Mutations in a nanobody designed against bacterial Cas2

The starting design was a 125-residue nanobody modelled against the CRISPR-associated endoribonuclease Cas2. Its CDR3 loop ran along a target strand and the adjoining loop, while CDR2 rested against a helix. All structures and effects described here were computed, and none comes from a binding measurement.

Target sequence: MDVFVVVTYDIADRARRAEVSSELENYGMRVQRSVFECYLDPDQIDALKESLFAMIDDSADNVRFYFLCRKDRARVSIEGVKLIYRDEDYFMI

Starting nanobody sequence: QVQLVESGGGSVQAGGSLRLSCAASGQTLSRLTVGWFRQAPGKEREGVAALDGKFKRTYYADSVKGRFTVSLDNAKNTVYLQMNSLKPEDTALYYCAAARAAILGALRPESYDYWGQGTQVTVSA

Predicted structure:
Amino acid sequence: MDVFVVVTYDIADRARRAEVSSELENYGMRVQRSVFECYLDPDQIDALKESLFAMIDDSADNVRFYFLCRKDRARVSIEGVKLIYRDEDYFMI
Amino acid sequence: QVQLVESGGGSVQAGGSLRLSCAASGQTLSRLTVGWFRQAPGKEREGVAALDGKFKRTYYADSVKGRFTVSLDNAKNTVYLQMNSLKPEDTALYYCAAARAAILGALRPESYDYWGQGTQVTVSA
């Protein structure tokens, strides 16, 4: 069963940022400079997180995964990612 | 909202041990990323250890690997930082922090949404 996942990242190092961006293109669609929308099953989520973990610096970089249900997906499409950040619950899988 | 309360700080001589506790209310810590951070006077806040319940992964700064252990007690909704073989360089105000999203880069302070008030750890030479 696929989950709608929004992945955002904040990576200052140019090389690591390019590597992370390239990997995310294998999983989903870039929707903003540092934001991807993905439809992933649990095995793909695990693979993606392990791949990105190997690429980043734990103390300097940030990658966030927002796991969204169908209801929240509709709101993201209409209102954008910013509204999701305000006061709504985000589910971790 | 998550509220975090640290405890267990104190003074100890070099080579000693302390266990810090971070008790949470408002949300279950096993579904969050929880991190321990420290700040010595005149220095920036730095990541020490973190635990991610979703990815089932622990993180440690190189300076504490093998000496510190982070763990979670689900029943008490409390994360612990066991600090062994303490050095004067470990002297700092220690903070507990939590993030609502699944994150990578768990030792980066800017990735965290909620913070405790801190507990002082002082290690005498």

Numbering runs sequentially along each chain, without an antibody scheme. Binder Ala102 and Leu104 formed backbone hydrogen bonds with target Phe65 and Val63, and binder Arg57, Arg108 and Asp113 formed salt bridges with target Glu50, Asp10 and Arg64, respectively. Each variant was made from the best design so far, the baseline, and compared with it. Mutations always refer to the binder.

The first variant combined p.Lys54Asn in CDR2 with p.Ala106Phe in CDR3. Lys54 had no steady contact, and Ala106 only grazed target Asp58. Predicted binding was essentially unchanged, so neither mutation was kept. Asn54 found no partner, while Phe106 packed on target Phe53 and Asp58. Binder Arg57 and Tyr59 lost their packing on those same residues, suggesting that the new ring mostly replaced existing contacts.

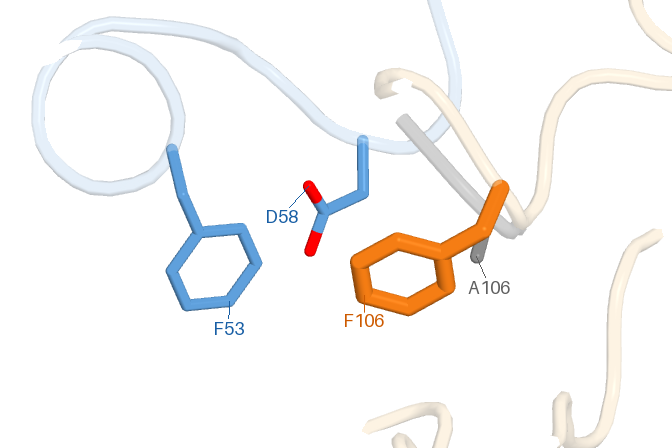
Close-up of p.Ala106Phe by target Phe53 and Asp58, with the old side chain gray, the new one orange and target residues blue. Only one of the repeated predictions is pictured each time, with dashes for its possible hydrogen bonds; the text follows the consensus of the predictions, so the two can differ.

In CDR3, p.Leu104Ser replaced a leucine that packed on target Leu52, Phe53, Val63 and Phe65. This was predicted to diminish binding sharply, and no reliable pose emerged. A small polar serine would probably leave this hydrophobic patch between helix and strand unfilled.

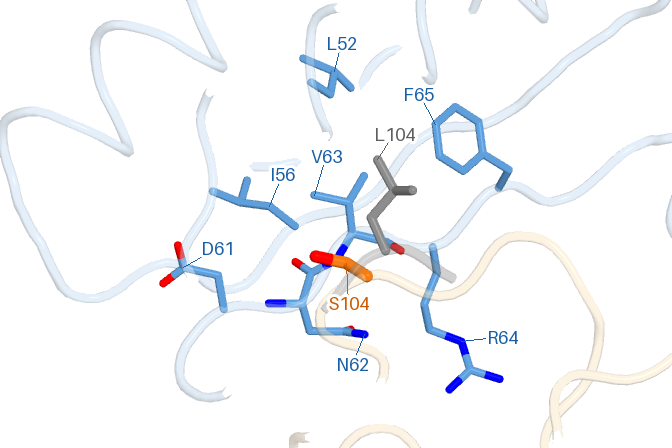
p.Leu104Ser laid onto the baseline pose, near target Leu52, Val63 and Phe65.

Further along CDR3, Leu107 packed on target Asp58 and Ser59 and shared a backbone hydrogen bond with Asp58. Changing it through p.Leu107Asp greatly diminished predicted binding and left the placement uncertain. The new carboxylate may have been repelled by this already acidic target loop.

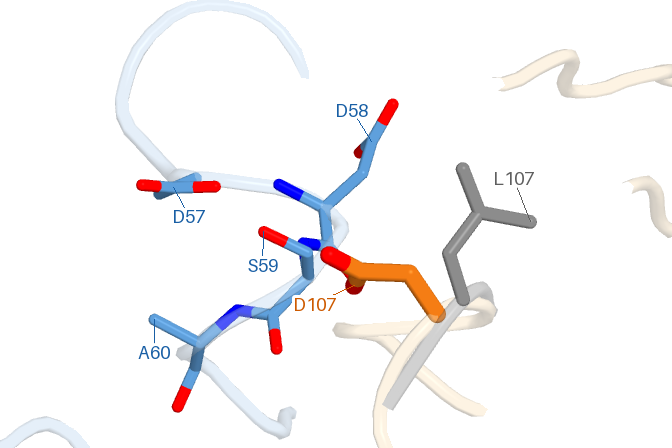
p.Leu107Asp laid onto the baseline pose, beside target Asp57, Asp58 and Ser59.

The mutation p.Phe55Gln removed a CDR2 ring that lay against target Lys49 and Phe65. It was predicted to leave binding about the same, and the baseline stayed. Gln55 made no steady contact, so the ring's packing apparently contributed little in this design.

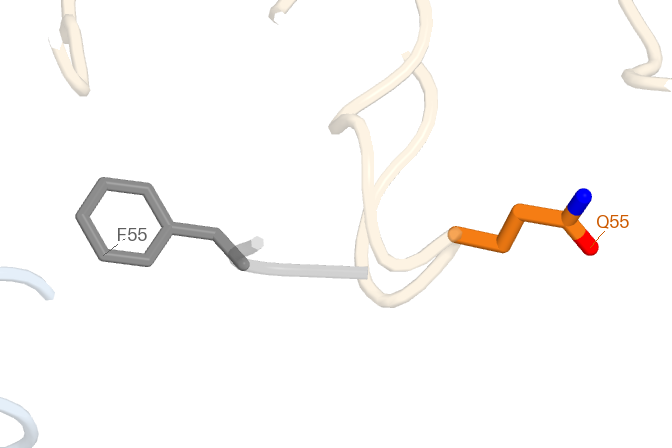
p.Phe55Gln with the old binder laid onto the new pose, and no target residue close enough to be drawn.

Next came p.Arg108Tyr in CDR3. Besides its salt bridge and packing with target Asp10, the arginine lay along Ser59 through Asn62 and made a backbone hydrogen bond with Asp58. Predicted binding fell steeply, and the variant could not be placed with confidence. Tyrosine offers bulk but lacks the positive charge that likely suited these acidic surroundings.

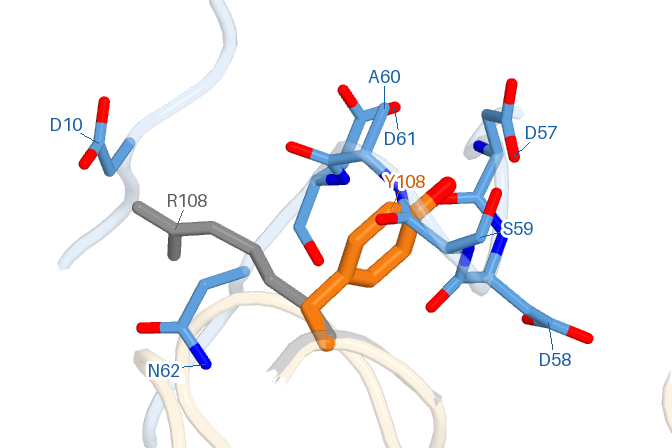
p.Arg108Tyr laid onto the baseline pose, near target Asp10, Asp61 and Asn62.

With p.Asp113Ala, CDR3 gave up the carboxylate that paired with target Arg64. The change was predicted to diminish binding severely, with no dependable pose. Loss of the salt bridge is a plausible cause, although the aspartate may also have helped shape the loop.

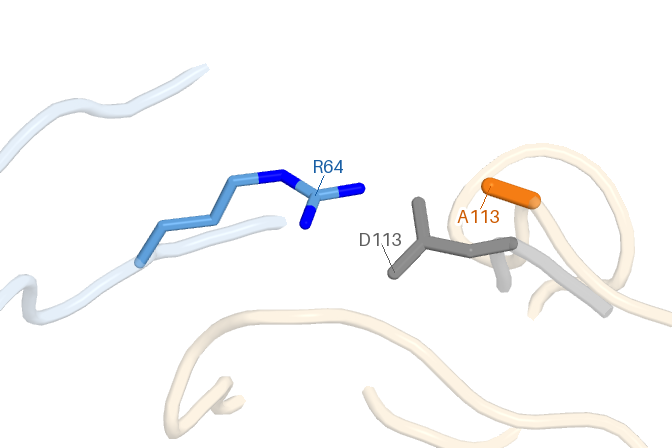
Close-up of p.Asp113Ala with target Arg64.

The CDR2 mutation p.Asp52Leu altered a residue with no steady target contact. A large drop in binding was predicted, and no convincing complex formed. The contacts do not explain this; Asp52 may have supported the nanobody's own loop structure.

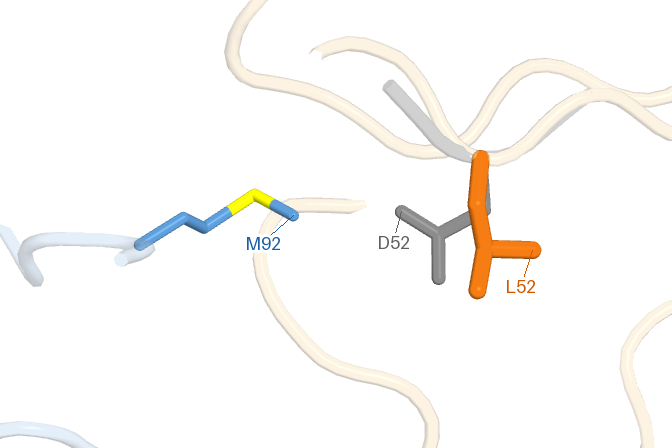
p.Asp52Leu laid onto the baseline pose, with target Met92.

Two CDR3 mutations, p.Ala101Leu and p.Ser111Phe, were made together. Ala101 packed on target Arg64, and Ser111 hydrogen-bonded to Asn62 and, through a backbone interaction, to Arg64. The pair was predicted to diminish binding greatly and gave no trustworthy pose. Either larger side chain could have crowded the strand, and phenylalanine lacks serine's hydroxyl, but their effects could not be separated.

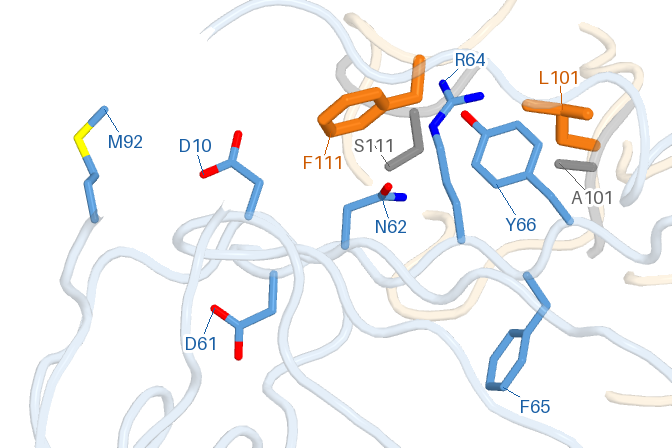
Close-up of p.Ala101Leu and p.Ser111Phe near target Asn62, Arg64 and Tyr66.

Position 108 was revisited with p.Arg108Asp, reversing the charge that faced target Asp10 and the Ser59 to Asn62 stretch. Predicted binding was far weaker, and the pose was unresolved. Aspartate would probably be repelled by target Asp10 and Asp61. Together with the tyrosine result, this suggested a need for arginine's charge, its reach, or both.

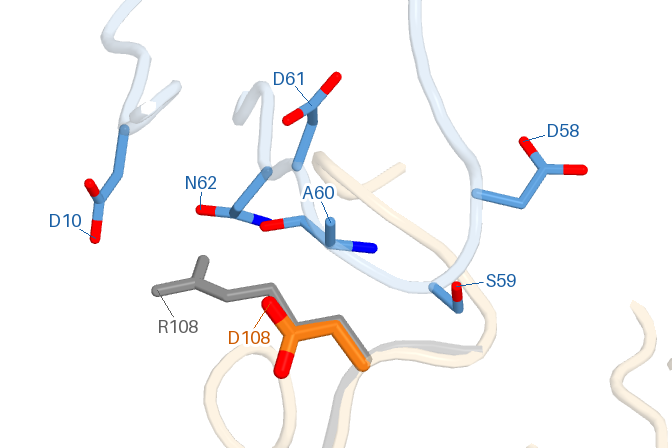
p.Arg108Asp laid onto the baseline pose, near target Asp10, Asp58 and Asp61.

Another variant paired p.Lys54Val with p.Leu104Phe. Lys54 had no steady partner, whereas Leu104 occupied the hydrophobic patch around target Leu52, Phe53, Val63 and Phe65. The combination was predicted to boost binding greatly and became the baseline. Val54 packed on target Phe67. Phe104 kept the leucine's contacts, reached target Lys49 and Ile56, and added a backbone hydrogen bond involving Asn62. Elsewhere, binder Arg100 gained packing on target Tyr85, while binder Leu107 lost its hydrogen bond with Asp58. Fuller hydrophobic coverage is a likely explanation, though neither mutation was tested alone.

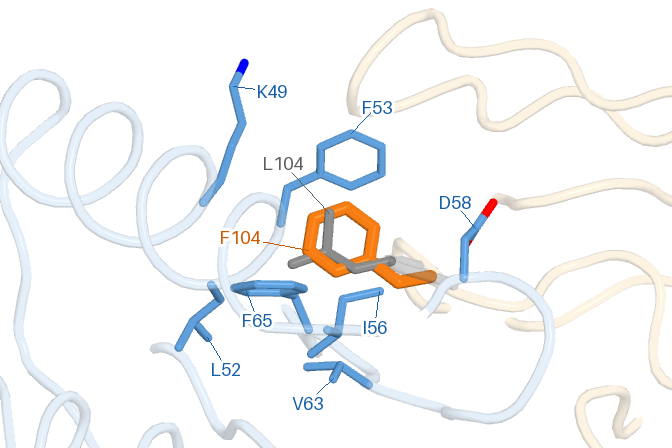
Close-up of p.Leu104Phe among target Lys49, Leu52, Phe53, Ile56, Val63 and Phe65.

On this baseline, p.Phe55Leu was combined with p.Ala102Trp. Phe55 now touched target Lys49, Phe65 and Phe67, and Ala102 both packed on Phe65 and hydrogen-bonded to its backbone. Binding was predicted to diminish drastically, and no pose was well supported. Since position 55 had tolerated glutamine, tryptophan crowding the backbone pairing seems the likelier cause, but that earlier test used a different baseline.

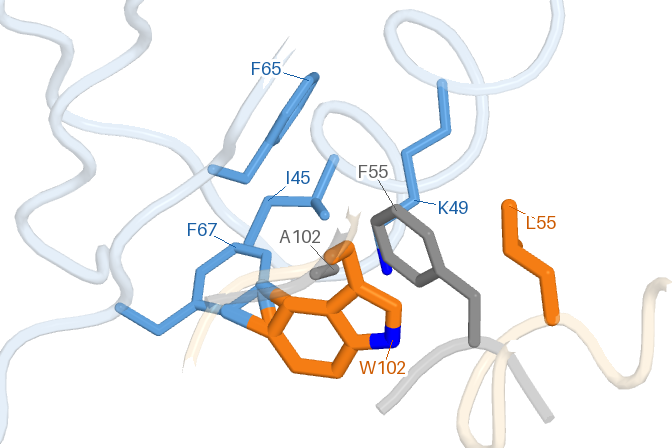
Close-up of p.Phe55Leu and p.Ala102Trp with target Ile45, Lys49, Phe65 and Phe67.

In CDR2, p.Arg57Tyr replaced an arginine that by now only packed on target Phe53, without its original salt bridge. The mutation was predicted to boost binding and was carried forward. Tyr57 also packed on Phe53, while binder Phe55 reached target Ile45 and binder Ile103 regained contact with target Arg64. An aromatic ring may suit Phe53 better, and it removed a positive charge that had started out close to target Lys49.

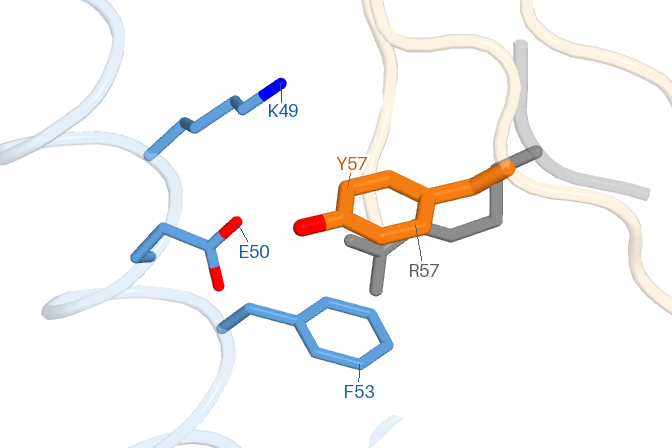
Close-up of p.Arg57Tyr with target Lys49, Glu50 and Phe53.

The mutation p.Ala101Ser added a hydroxyl to a CDR3 residue that now packed on target Tyr66. Predicted binding dropped sharply, and the nanobody had no reliable placement. A snug nonpolar site might leave the hydroxyl without a partner, and limited room would also fit the earlier paired variant containing Leu101.

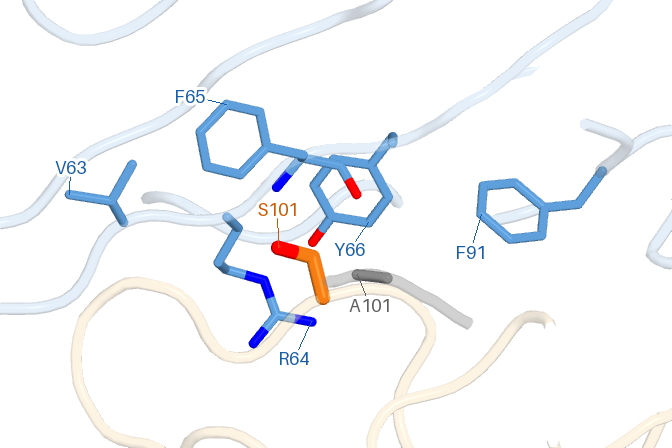
p.Ala101Ser laid onto the baseline pose, near target Arg64, Phe65 and Tyr66.

Next door, p.Arg100Gly removed the side chain that lay against target Tyr85. This was predicted to diminish binding strongly. Gly100 only brushed target Arg64, and binder Val54, Phe55 and Ala102 lost packing on target Phe67, Ile45 and Phe65, respectively, although binder Tyr59 and Leu107 regained contacts. Losing the Tyr85 contact and loosening CDR3 may both have shifted the nanobody.

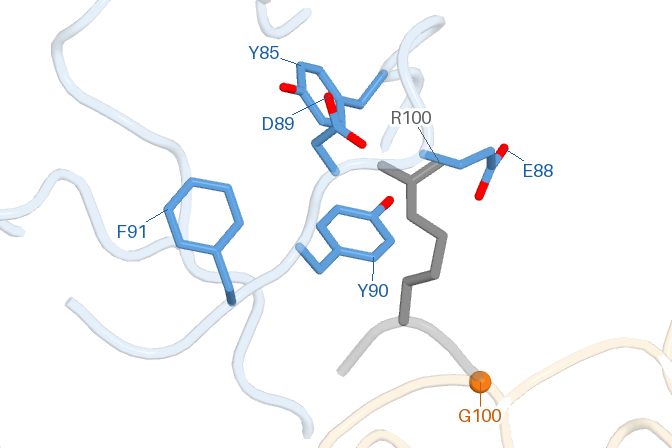
Close-up of p.Arg100Gly with target Tyr85, Glu88 and Phe91.

At the end of CDR3, p.Tyr114His changed a residue that did not steadily touch the target. Predicted binding was greatly diminished, with the pose left in doubt. No interface contact accounts for this, though the tyrosine may have braced the base of the loop.

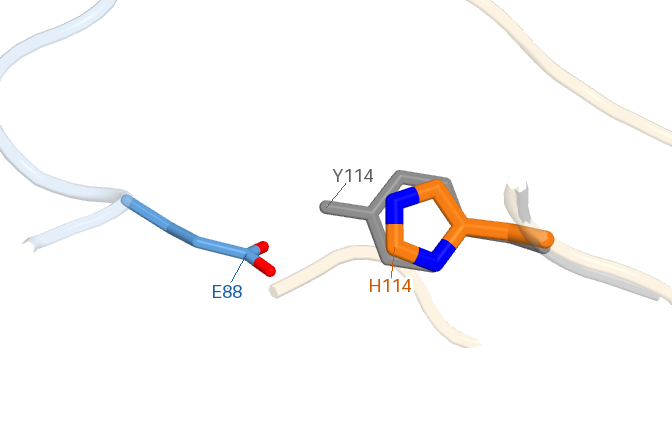
p.Tyr114His laid onto the baseline pose, with target Glu88.

With p.Ser111Asp, a negative charge entered the CDR3 position that hydrogen-bonded to target Asn62 and Arg64. A boost in binding was predicted, and this variant became the baseline. Asp111 kept the bond to Asn62, packed on Arg64 and formed a salt bridge with it. That charge pairing probably outweighed small losses elsewhere, including backbone hydrogen bonds from binder Phe104 to target Asn62 and from binder Tyr112 to target Lys82.

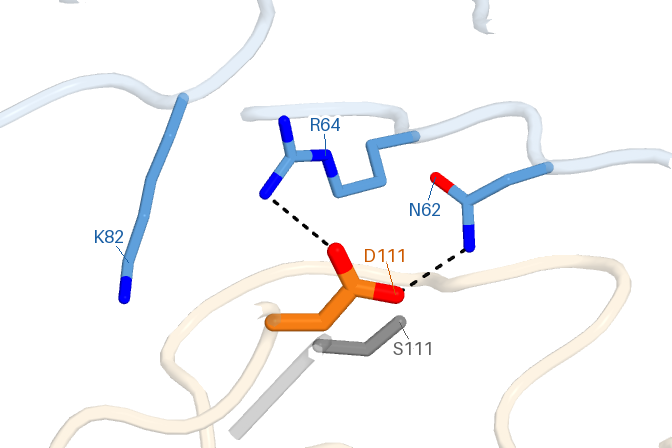
Close-up of p.Ser111Asp with target Asn62, Arg64 and Lys82.

The mutations p.Leu29Gln in CDR1 and p.Arg100Leu in CDR3 were then combined. Leu29 had no steady contact, and Arg100 packed on target Tyr85. Together they were predicted to diminish binding and were not kept. Gln29 remained without a partner, Leu100 packed on target Tyr85 and Phe91, and binder Asp111 lost its packing on target Arg64. As with glycine, arginine's length or charge may have been missed, but an effect of Gln29 on CDR1 could not be excluded.

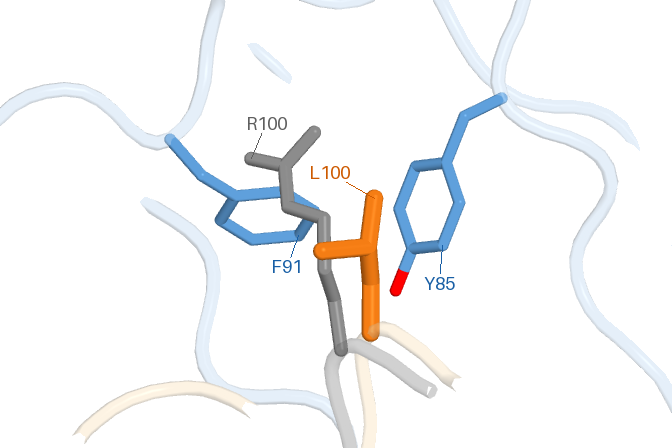
Close-up of p.Arg100Leu with target Tyr85 and Phe91.

The best design overall carried p.Lys54Val, p.Arg57Tyr, p.Leu104Phe and p.Ser111Asp. It was predicted to bind far better than the starting nanobody, with a confidently modelled interface.

Final nanobody sequence: QVQLVESGGGSVQAGGSLRLSCAASGQTLSRLTVGWFRQAPGKEREGVAALDGVFKYTYYADSVKGRFTVSLDNAKNTVYLQMNSLKPEDTALYYCAAARAAIFGALRPEDYDYWGQGTQVTVSA

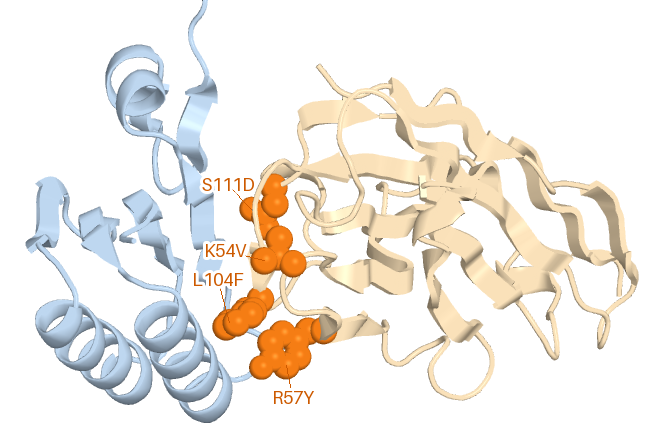
The whole final complex, with the target pale blue, the binder pale orange and side chains that differ from the start as orange spheres.

Against this target, the predictions favored a large hydrophobic side chain at binder position 104, with phenylalanine covering target Lys49, Leu52, Phe53, Ile56, Val63 and Phe65. Around it, the best design placed binder Tyr57 on target Phe53 and binder Val54 on target Phe67, while position 55 appeared more forgiving. Alanines at binder positions 101 and 102 were favored beside the target strand, where the backbone of 102 and 104 paired with Phe65 and Val63.

The predictions also favored matched charges: binder Arg108 at target Asp10, binder Asp111 at target Arg64, and binder Asp113, which ended up paired with target Lys82. Arginine remained the preferred residue at binder position 100, against target Tyr85. They argued against a small polar residue at binder position 104, acids at 107 or 108 near the target's acidic loop, serine at 101 and probably added bulk at 101, 102 or 111. Binder Asp52 and Tyr114 were also best left alone, since replacing either greatly diminished predicted binding despite their lack of steady target contacts.